A leucine on one strand of the target, the ferredoxin subunit of bacterial methanesulfonate monooxygenase, sits ringed by side chains from all three CDRs of the starting binder, a 117-residue nanobody. Every structure here is predicted, and every binding outcome is inferred from those models, not measured.

Target sequence: MSWTYLCDAADVAPNSLKLVDANDIRVVVANYGSGFRAIPPICPHMEEPLDESGVIANCVLTCTKHLWAWNLISLELLGETEKPLKTYELKEEDGKLLAFIAEELTYDFEEEDDMDDDFFSKS

Starting nanobody: EVQLVESGGGLVQPGGSLTLSCAASGFTIYGRHIAWYRQAPGKKRELVAFILADDFLFYMDSVKGRFTISRDNAKNSVYLQMNSLRAEDTAVYYCAARTGRGGILSWGQGTLVTVSS

The predicted pose of the binder on its target:
Amino acid sequence: MSWTYLCDAADVAPNSLKLVDANDIRVVVANYGSGFRAIPPICPHMEEPLDESGVIANCVLTCTKHLWAWNLISLELLGETEKPLKTYELKEEDGKLLAFIAEELTYDFEEEDDMDDDFFSKS
Amino acid sequence: EVQLVESGGGLVQPGGSLTLSCAASGFTIYGRHIAWYRQAPGKKRELVAFILADDFLFYMDSVKGRFTISRDNAKNSVYLQMNSLRAEDTAVYYCAARTGRGGILSWGQGTLVTVSS
């Protein structure tokens, strides 16, 4: 079975993110008040740790480095956010949060985050 | 050309108020994520507040209740009203917007706020 214990639901305050280890896989648990998400620990844009740079309000997760934002209920991309969040399937049993983890979810990052597009755009 | 120009910084005593302005050109602020960041000497740049495309507002705990972010689409400008200023609010304040390619922020040049007697 690939259902893996993450943490107790009570350990993650509303509008908070918690980094947990689940069998050597790092997962961020997001409590958006009316529910939870289990997501990879870094922002899809760049390798920003979401437990440090992410904030939650009104069911929206925002990475504060570049203001990428997602609705945590619908997973809709907000504003000019360009990549979706990947999520682990999550369930709550007896106050425990579990995620279905078949493999670690990761993002592909291209070198454009090191490029200064402003140089190219200003030509 | 995308530009953000901050103004309104200055020297103010503790307990005082300032209004920062961020004038945008080359793009419309309507429908954009806009934020204020600040950087104190020797510290990392930190978020202060943001306003999302749907006018959702967020404030860091250190400024909640004292600062107000707003936008005026007709003037293509974003504001930061700063009240009850404290010495720890001393910093260069930057306006930033999601307008760049590759998902990066466009930044203003900053405006200095000094809170000191």

Numbering runs sequentially along each chain and follows no antibody scheme. The target's leucine is Leu67, and around it lie the binder's His33, Ala35, Phe50, Arg98 and Leu105. Nearby, binder Phe56 and Phe58 cover target Val55, Ala57 and Asn58, while binder Arg32 forms a salt bridge with target Glu80. Each round modifies the best design so far, called the template, and is judged against it.

## Round 1: A35L

Once A35L is made, the predicted interaction with the target is severely undermined. Ala35 in CDR1 rests its methyl group against target Leu67, and with leucine there the complex cannot be modelled reliably. The larger, branched side chain may fit this spot poorly. The starting design remains the template.

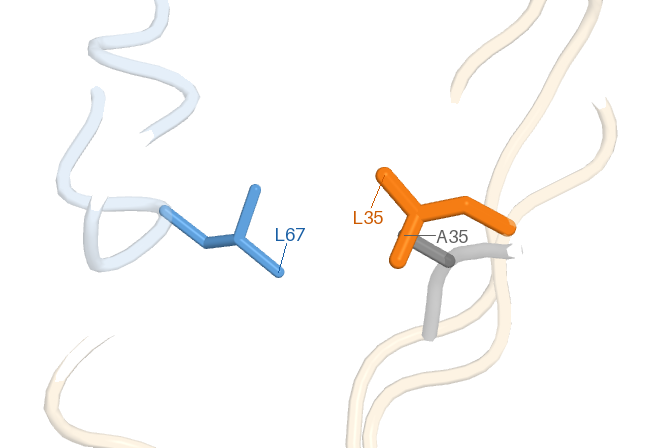
A35L beside target Leu67, with the old side chain in gray, the new one in orange and the target in blue. Throughout, dashed lines are the polar contacts of just the one model drawn; the description keeps to bonds found in a majority of the models.

## Round 2: D54N and R98Q

Relative to the template, D54N with R98Q makes the nanobody a better predicted binder. In CDR3, Arg98 hydrogen-bonds to the backbone of target His66 and Glu80. Gln98 keeps those bonds and adds one to the Leu67 backbone, while giving up packing against His66, Leu67 and Trp68. Binder His33 loses its own bond to Leu67, and binder Phe56 leaves target Ala57.

An amide both donates and accepts hydrogen bonds, which may suit this exposed backbone. Position 54 in CDR2 has no stable contact in either form, but the pair is not separated, so neither change can take the credit. Both enter the template.

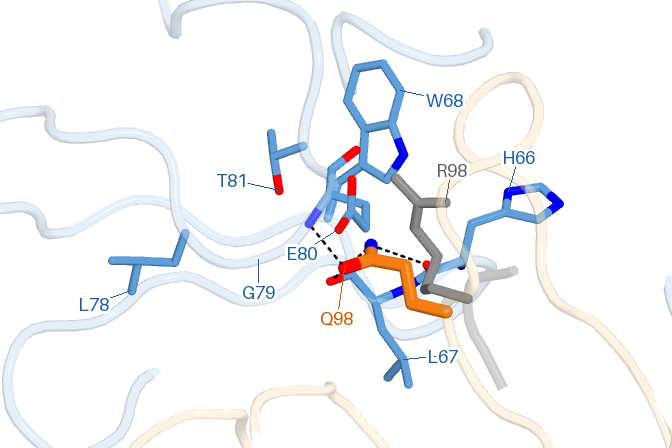
R98Q among target His66, Leu67, Trp68 and the loop from Leu78 to Thr81.

## Round 3: G100R

The binder bearing G100R is predicted to stick to the target far worse than the template. Gly100 in CDR3 only grazes target Glu80 and Glu82. Arginine lies against Glu80 without forming a salt bridge, and the backbone bond to target Trp68 passes from binder Gly103 to Gly102. This suggests an unfavorable shift of the loop, despite a new contact between binder Ile104 and target His66. The change is dropped.

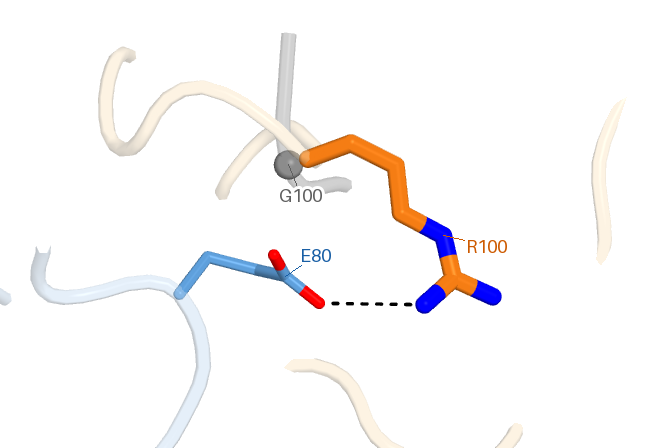
G100R next to target Glu80.

## Round 4: R32K and G100N

With R32K and G100N in place, the modelled interaction stays about as it is in the template. Arg32 in CDR1 by now only brushes target Glu80, and lysine finds no lasting partner. Asn100, like glycine, hardly reaches Glu80. Exchanging such marginal contacts plausibly costs little, and the template stands.

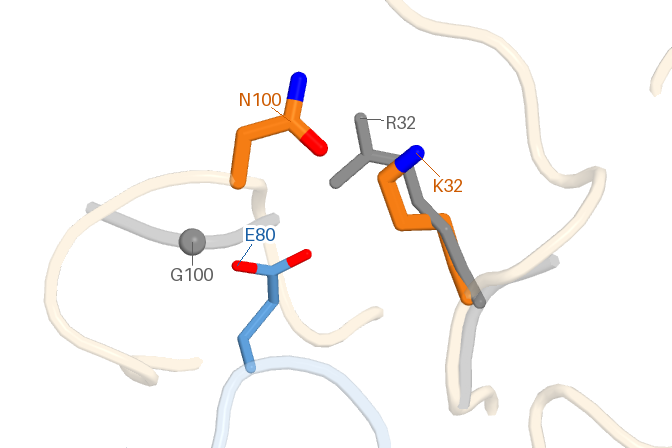
R32K and G100N with target Glu80.

## Round 5: H33L and G103F

H33L together with G103F gives a far poorer predicted binder than the template. His33 in CDR1 lies against target Leu67, Leu78 and Gly79 and hydrogen-bonds to the Leu78 backbone, while the backbone of Gly103 in CDR3 bonds to target Trp68. The variant has no dependable placement. Leucine cannot make histidine's hydrogen bond and phenylalanine may crowd the loop, so either could be responsible. Neither is kept.

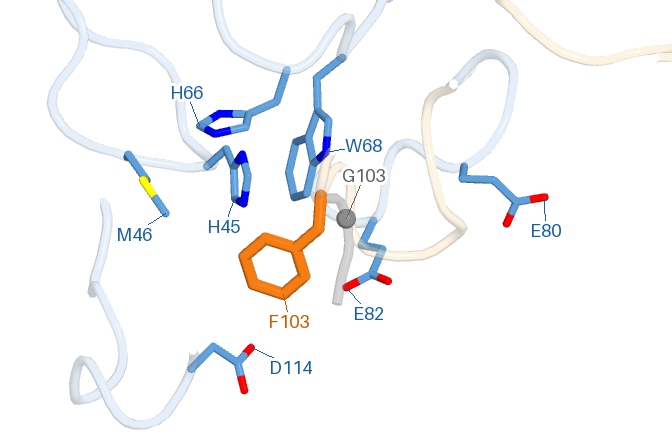
G103F laid onto the earlier design's pose, near target His45, His66, Trp68, Glu80 and Glu82.

## Round 6: G103D

Carrying G103D, the nanobody is expected to hold the target less well than the template does. The backbone at position 103 now bonds to target His45 instead of Trp68, and the new carboxylate sits close to target Glu82. Repulsion between the acids probably adds to the cost of losing a flexible glycine. Gly103 stays.

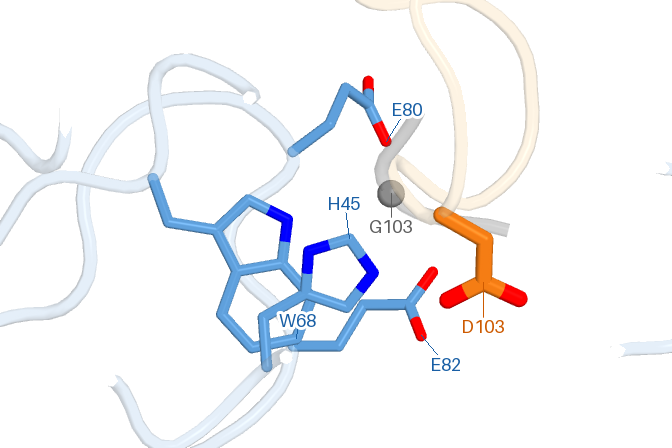
G103D with target His45, Trp68, Glu80 and Glu82.

## Round 7: A35M and F56T

After A35M and F56T, the computed interaction is preserved at about the template's level. Binder Met35 keeps target Leu67 and also meets Phe119 and Phe120 in the target's tail, a segment that now touches framework residues Tyr37, Lys44 and Leu47. In CDR2, Thr56 contacts target Ala57 in place of Asn58.

These gains may be offset by losses: binder Tyr37 and Gly103 give up their bonds to target Thr64 and Trp68, and binder Leu105 leaves target His66. Unbranched methionine perhaps adapts where leucine cannot. The template is unchanged.

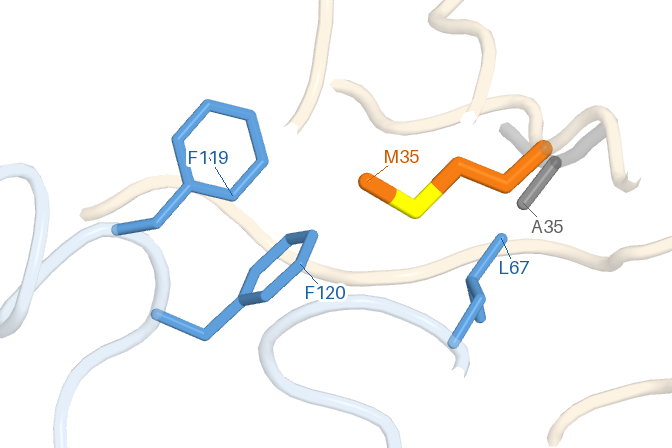
A35M with target Leu67, Phe119 and Phe120.

## Round 8: I34Y

Compared with the template, I34Y makes the nanobody a poorer binder in the prediction. This CDR1 position only skims target Leu67 with either side chain, so the contacts do not explain the result. It usually points into the nanobody's core, where tyrosine might be too large. Ile34 is retained.

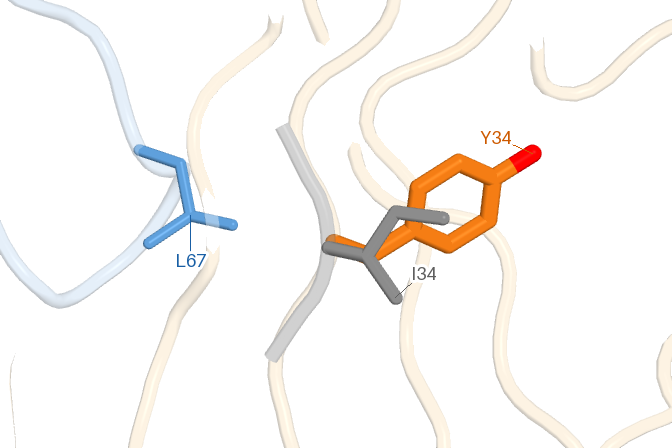
I34Y near target Leu67.

## Round 9: H33I and G102K

The binder bearing H33I and G102K is modelled as sticking worse than the template. Ile33 still touches target Leu67 and Gly79 but loses both the packing and the hydrogen bond at Leu78. Lys102 in CDR3 bonds through its backbone to target His45 and forms salt bridges with Glu110 and Glu112. Meanwhile binder Phe50 comes away from target Val55 and Leu67, and binder Gly103 from target Trp68. The new charge pairs apparently fail to repay these central losses. Both changes are dropped.

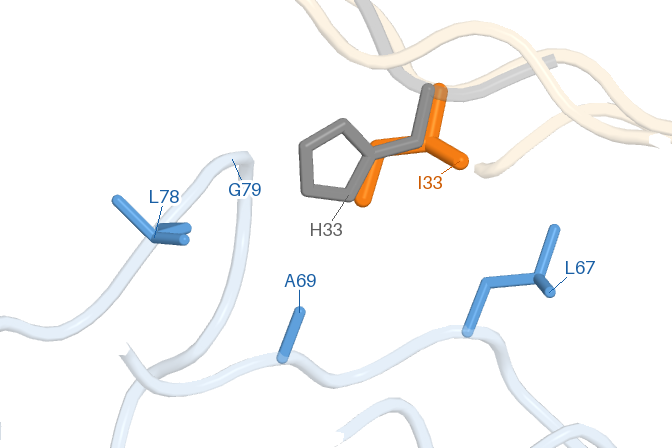
H33I with target Leu67, Ala69, Leu78 and Gly79.

## Round 10: L105T

Once L105T is made, the predicted interaction is greatly weakened. Leu105 in CDR3 covers target His66 and Leu67, and the threonine variant yields no trustworthy complex. A shorter, more polar side chain probably leaves that patch poorly covered. Leu105 stays.

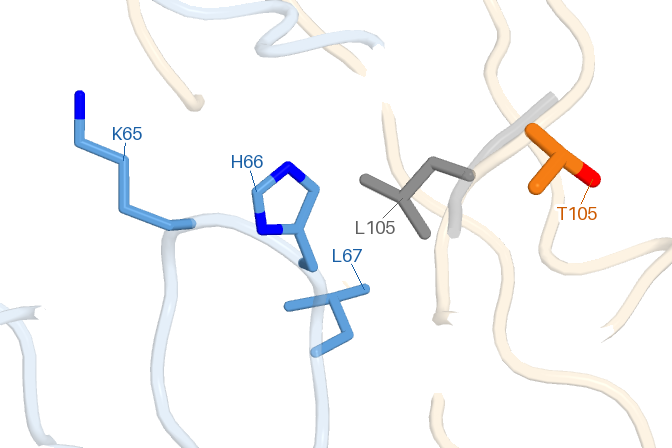
L105T beside target Lys65, His66 and Leu67.

## Round 11: F50L and L52S

Relative to the template, F50L with L52S produces a much poorer predicted binder. In CDR2, the Phe50 ring spans target Val55, Thr62 and Leu67, while Leu52 lightly touches target Val60 and Thr62. The variant cannot be placed with confidence. Losing the broad ring is a plausible cause, though serine's share is unknown. Neither change is kept.

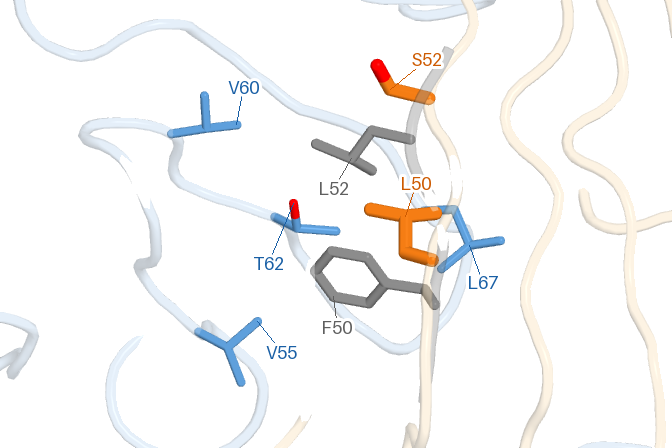
F50L and L52S laid onto the earlier design's pose, with target Val55, Val60, Thr62 and Leu67.

## Round 12: G31T and F58Y

With G31T and F58Y, the binder is predicted to stick better than the template. Phe58 in CDR2 rests on target Val55, and tyrosine keeps that aromatic contact while also reaching Ala57. Position 31 in CDR1 has no regular contact before or after, although threonine could stiffen the loop. Either change may contribute, and both join the template.

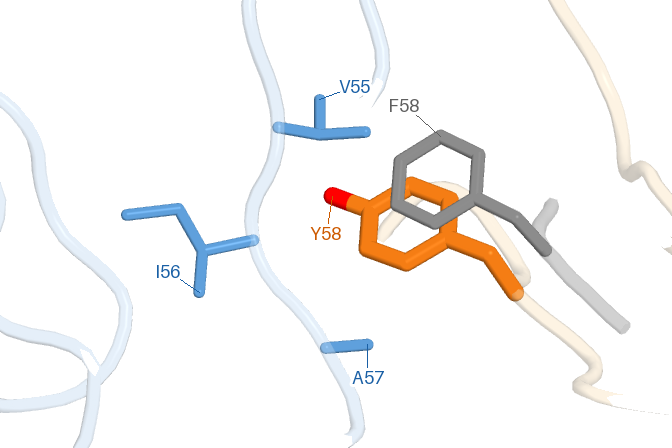
F58Y with target Val55, Ile56 and Ala57.

## Round 13: G103V

G103V sharply undermines the modelled interaction. Val103 loses the backbone bond to target Trp68 and merely grazes Asp116. Its neighbor Gly102 also loses the backbone bonds it makes to target His45 and Glu82 in the current template. Together with the aspartate and phenylalanine variants, this suggests that the loop needs glycine's small size or flexibility here. The change is dropped.

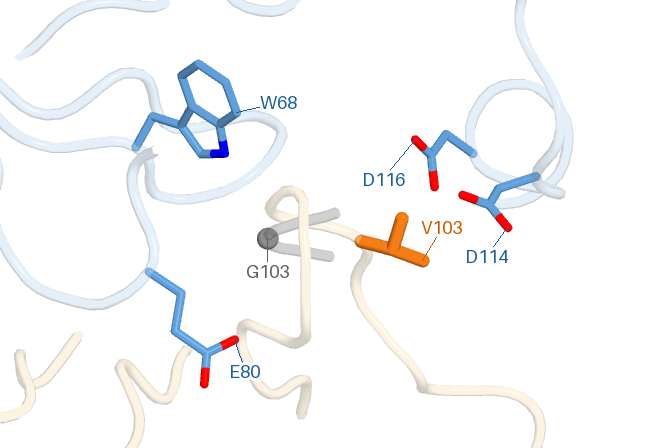
G103V with target Trp68, Glu80, Asp114 and Asp116.

## Round 14: F56T

Against the template, F56T alone makes the nanobody a better predicted binder. Phe56 lies on target Asn58 and Val60, whereas threonine settles on Ala57, and the salt bridge from binder Arg32 to target Glu80 returns. A compact residue may let the binder seat more favorably. In round 7, A35M may have masked this benefit, though the template also differed. F56T is carried forward.

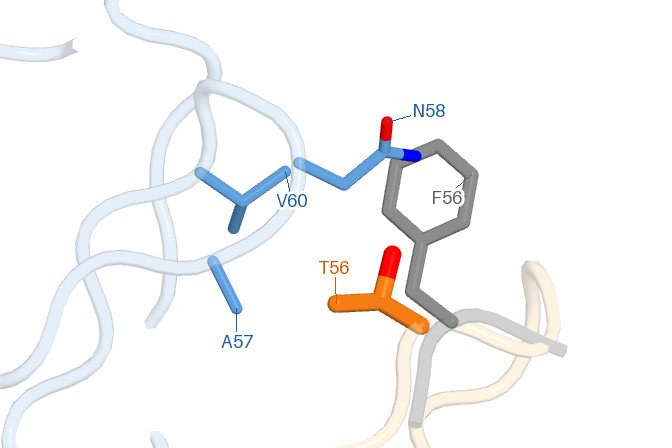
F56T with target Ala57, Asn58 and Val60.

## Round 15: H33Y

The binder bearing H33Y is expected to stick far worse than the template. Tyrosine still contacts target Leu67, Leu78 and Gly79, but its hydrogen bond moves from the backbone of Leu78 to that of Gly79. In CDR3, Gly100 gains a bond to target Glu80 and Gly102 loses its bond to target His45. The longer side chain may push the interface out of register. His33 stays.

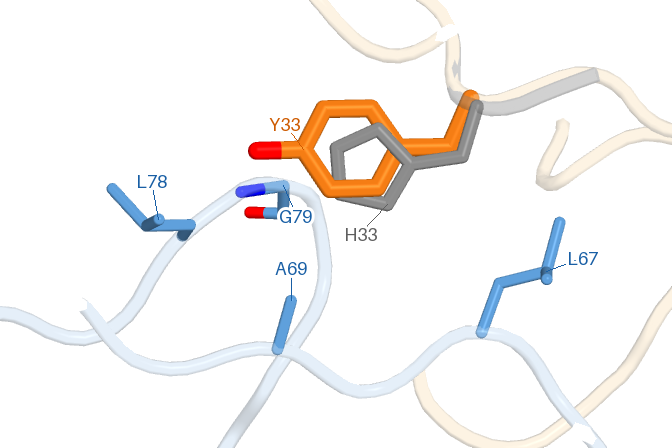
H33Y among target Leu67, Ala69, Leu78 and Gly79.

## Round 16: H33N and T56V

Once H33N and T56V are made, the predicted interaction roughly matches the template's. Asn33 packs less widely than histidine but keeps the bond to the backbone of target Leu78 and adds one to that of Leu67. Val56, similar in shape to threonine, touches target Ala57 and Asn58, and binder Asn54 now meets target Leu78. Each replacement seems to preserve its predecessor's main role. The template stands.

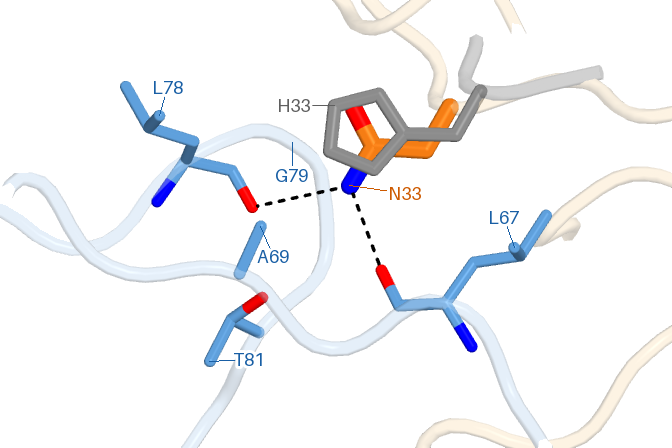
H33N with target Leu67, Ala69, Leu78, Gly79 and Thr81.

## Round 17: L52G and G102R

Relative to the template, L52G with G102R makes a far poorer computed binder. Gly52 gives up leucine's faint contacts with target Val60, Thr62 and Ala69. Arg102 keeps the backbone bonds to target His45 and Glu82 and pairs with Glu110, but also approaches the positive Lys83. Binder His33 and Gly103 lose their bonds to target Leu78 and Trp68. Charge repulsion, a looser CDR2 or both could be at work. Neither change is kept.

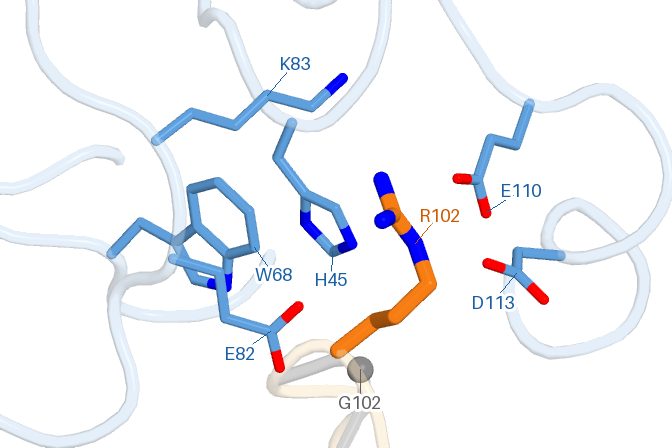
G102R with target His45, Trp68, Glu82, Lys83, Glu110 and Asp113.

## The resulting design

The best design is the template from round 14, carrying G31T, D54N, F56T, F58Y and R98Q. It is predicted to bind far better than the start, and its interface is modelled with confidence.

Final nanobody: EVQLVESGGGLVQPGGSLTLSCAASGFTIYTRHIAWYRQAPGKKRELVAFILANDTLYYMDSVKGRFTISRDNAKNSVYLQMNSLRAEDTAVYYCAAQTGRGGILSWGQGTLVTVSS

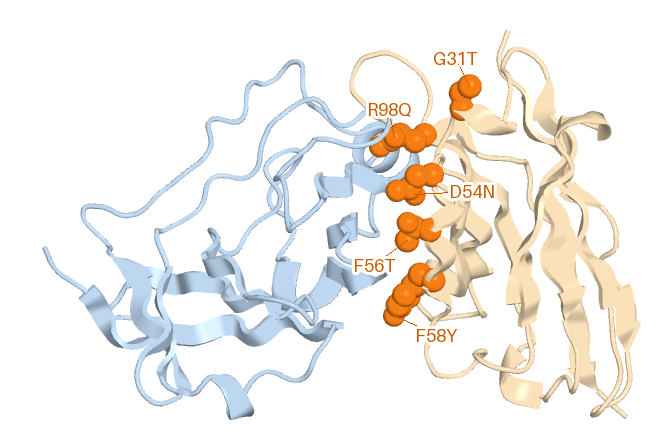
The whole final complex, with the target in pale blue, the binder in pale orange and the side chains that differ from the start as orange spheres.

## What this target wants

The predictions favor a close-fitting collar around target Leu67, built from binder His33, Ala35, aromatic Phe50 and aliphatic Leu105, with framework Tyr37 and Leu47 holding target Thr64. Position 33 appears to need a modest polar side chain that bonds to the backbone of target Leu78, as histidine and asparagine do. Over target Val55 and Ala57, the best models have an aromatic residue at binder position 58 and a compact one at 56.

In CDR3, they favor hydrogen bonds involving backbone. Gln98, introduced alongside Asn54, engages the main chain of target His66, Leu67 and Glu80, while binder Gly102 and Gly103 offer their own backbone to target His45, Glu82 and Trp68.

The predictions argue against leucine at binder position 35, tyrosine at 33 or 34, threonine at 105, arginine at 100 and every tested replacement of Gly103. Aliphatic residues at 33, smaller residues at 50 and 52, and positive charges at 102 also fare poorly, though only tested in pairs. Reaching for the target's outlying acidic residues brings no predicted gain when the central contacts loosen along the way.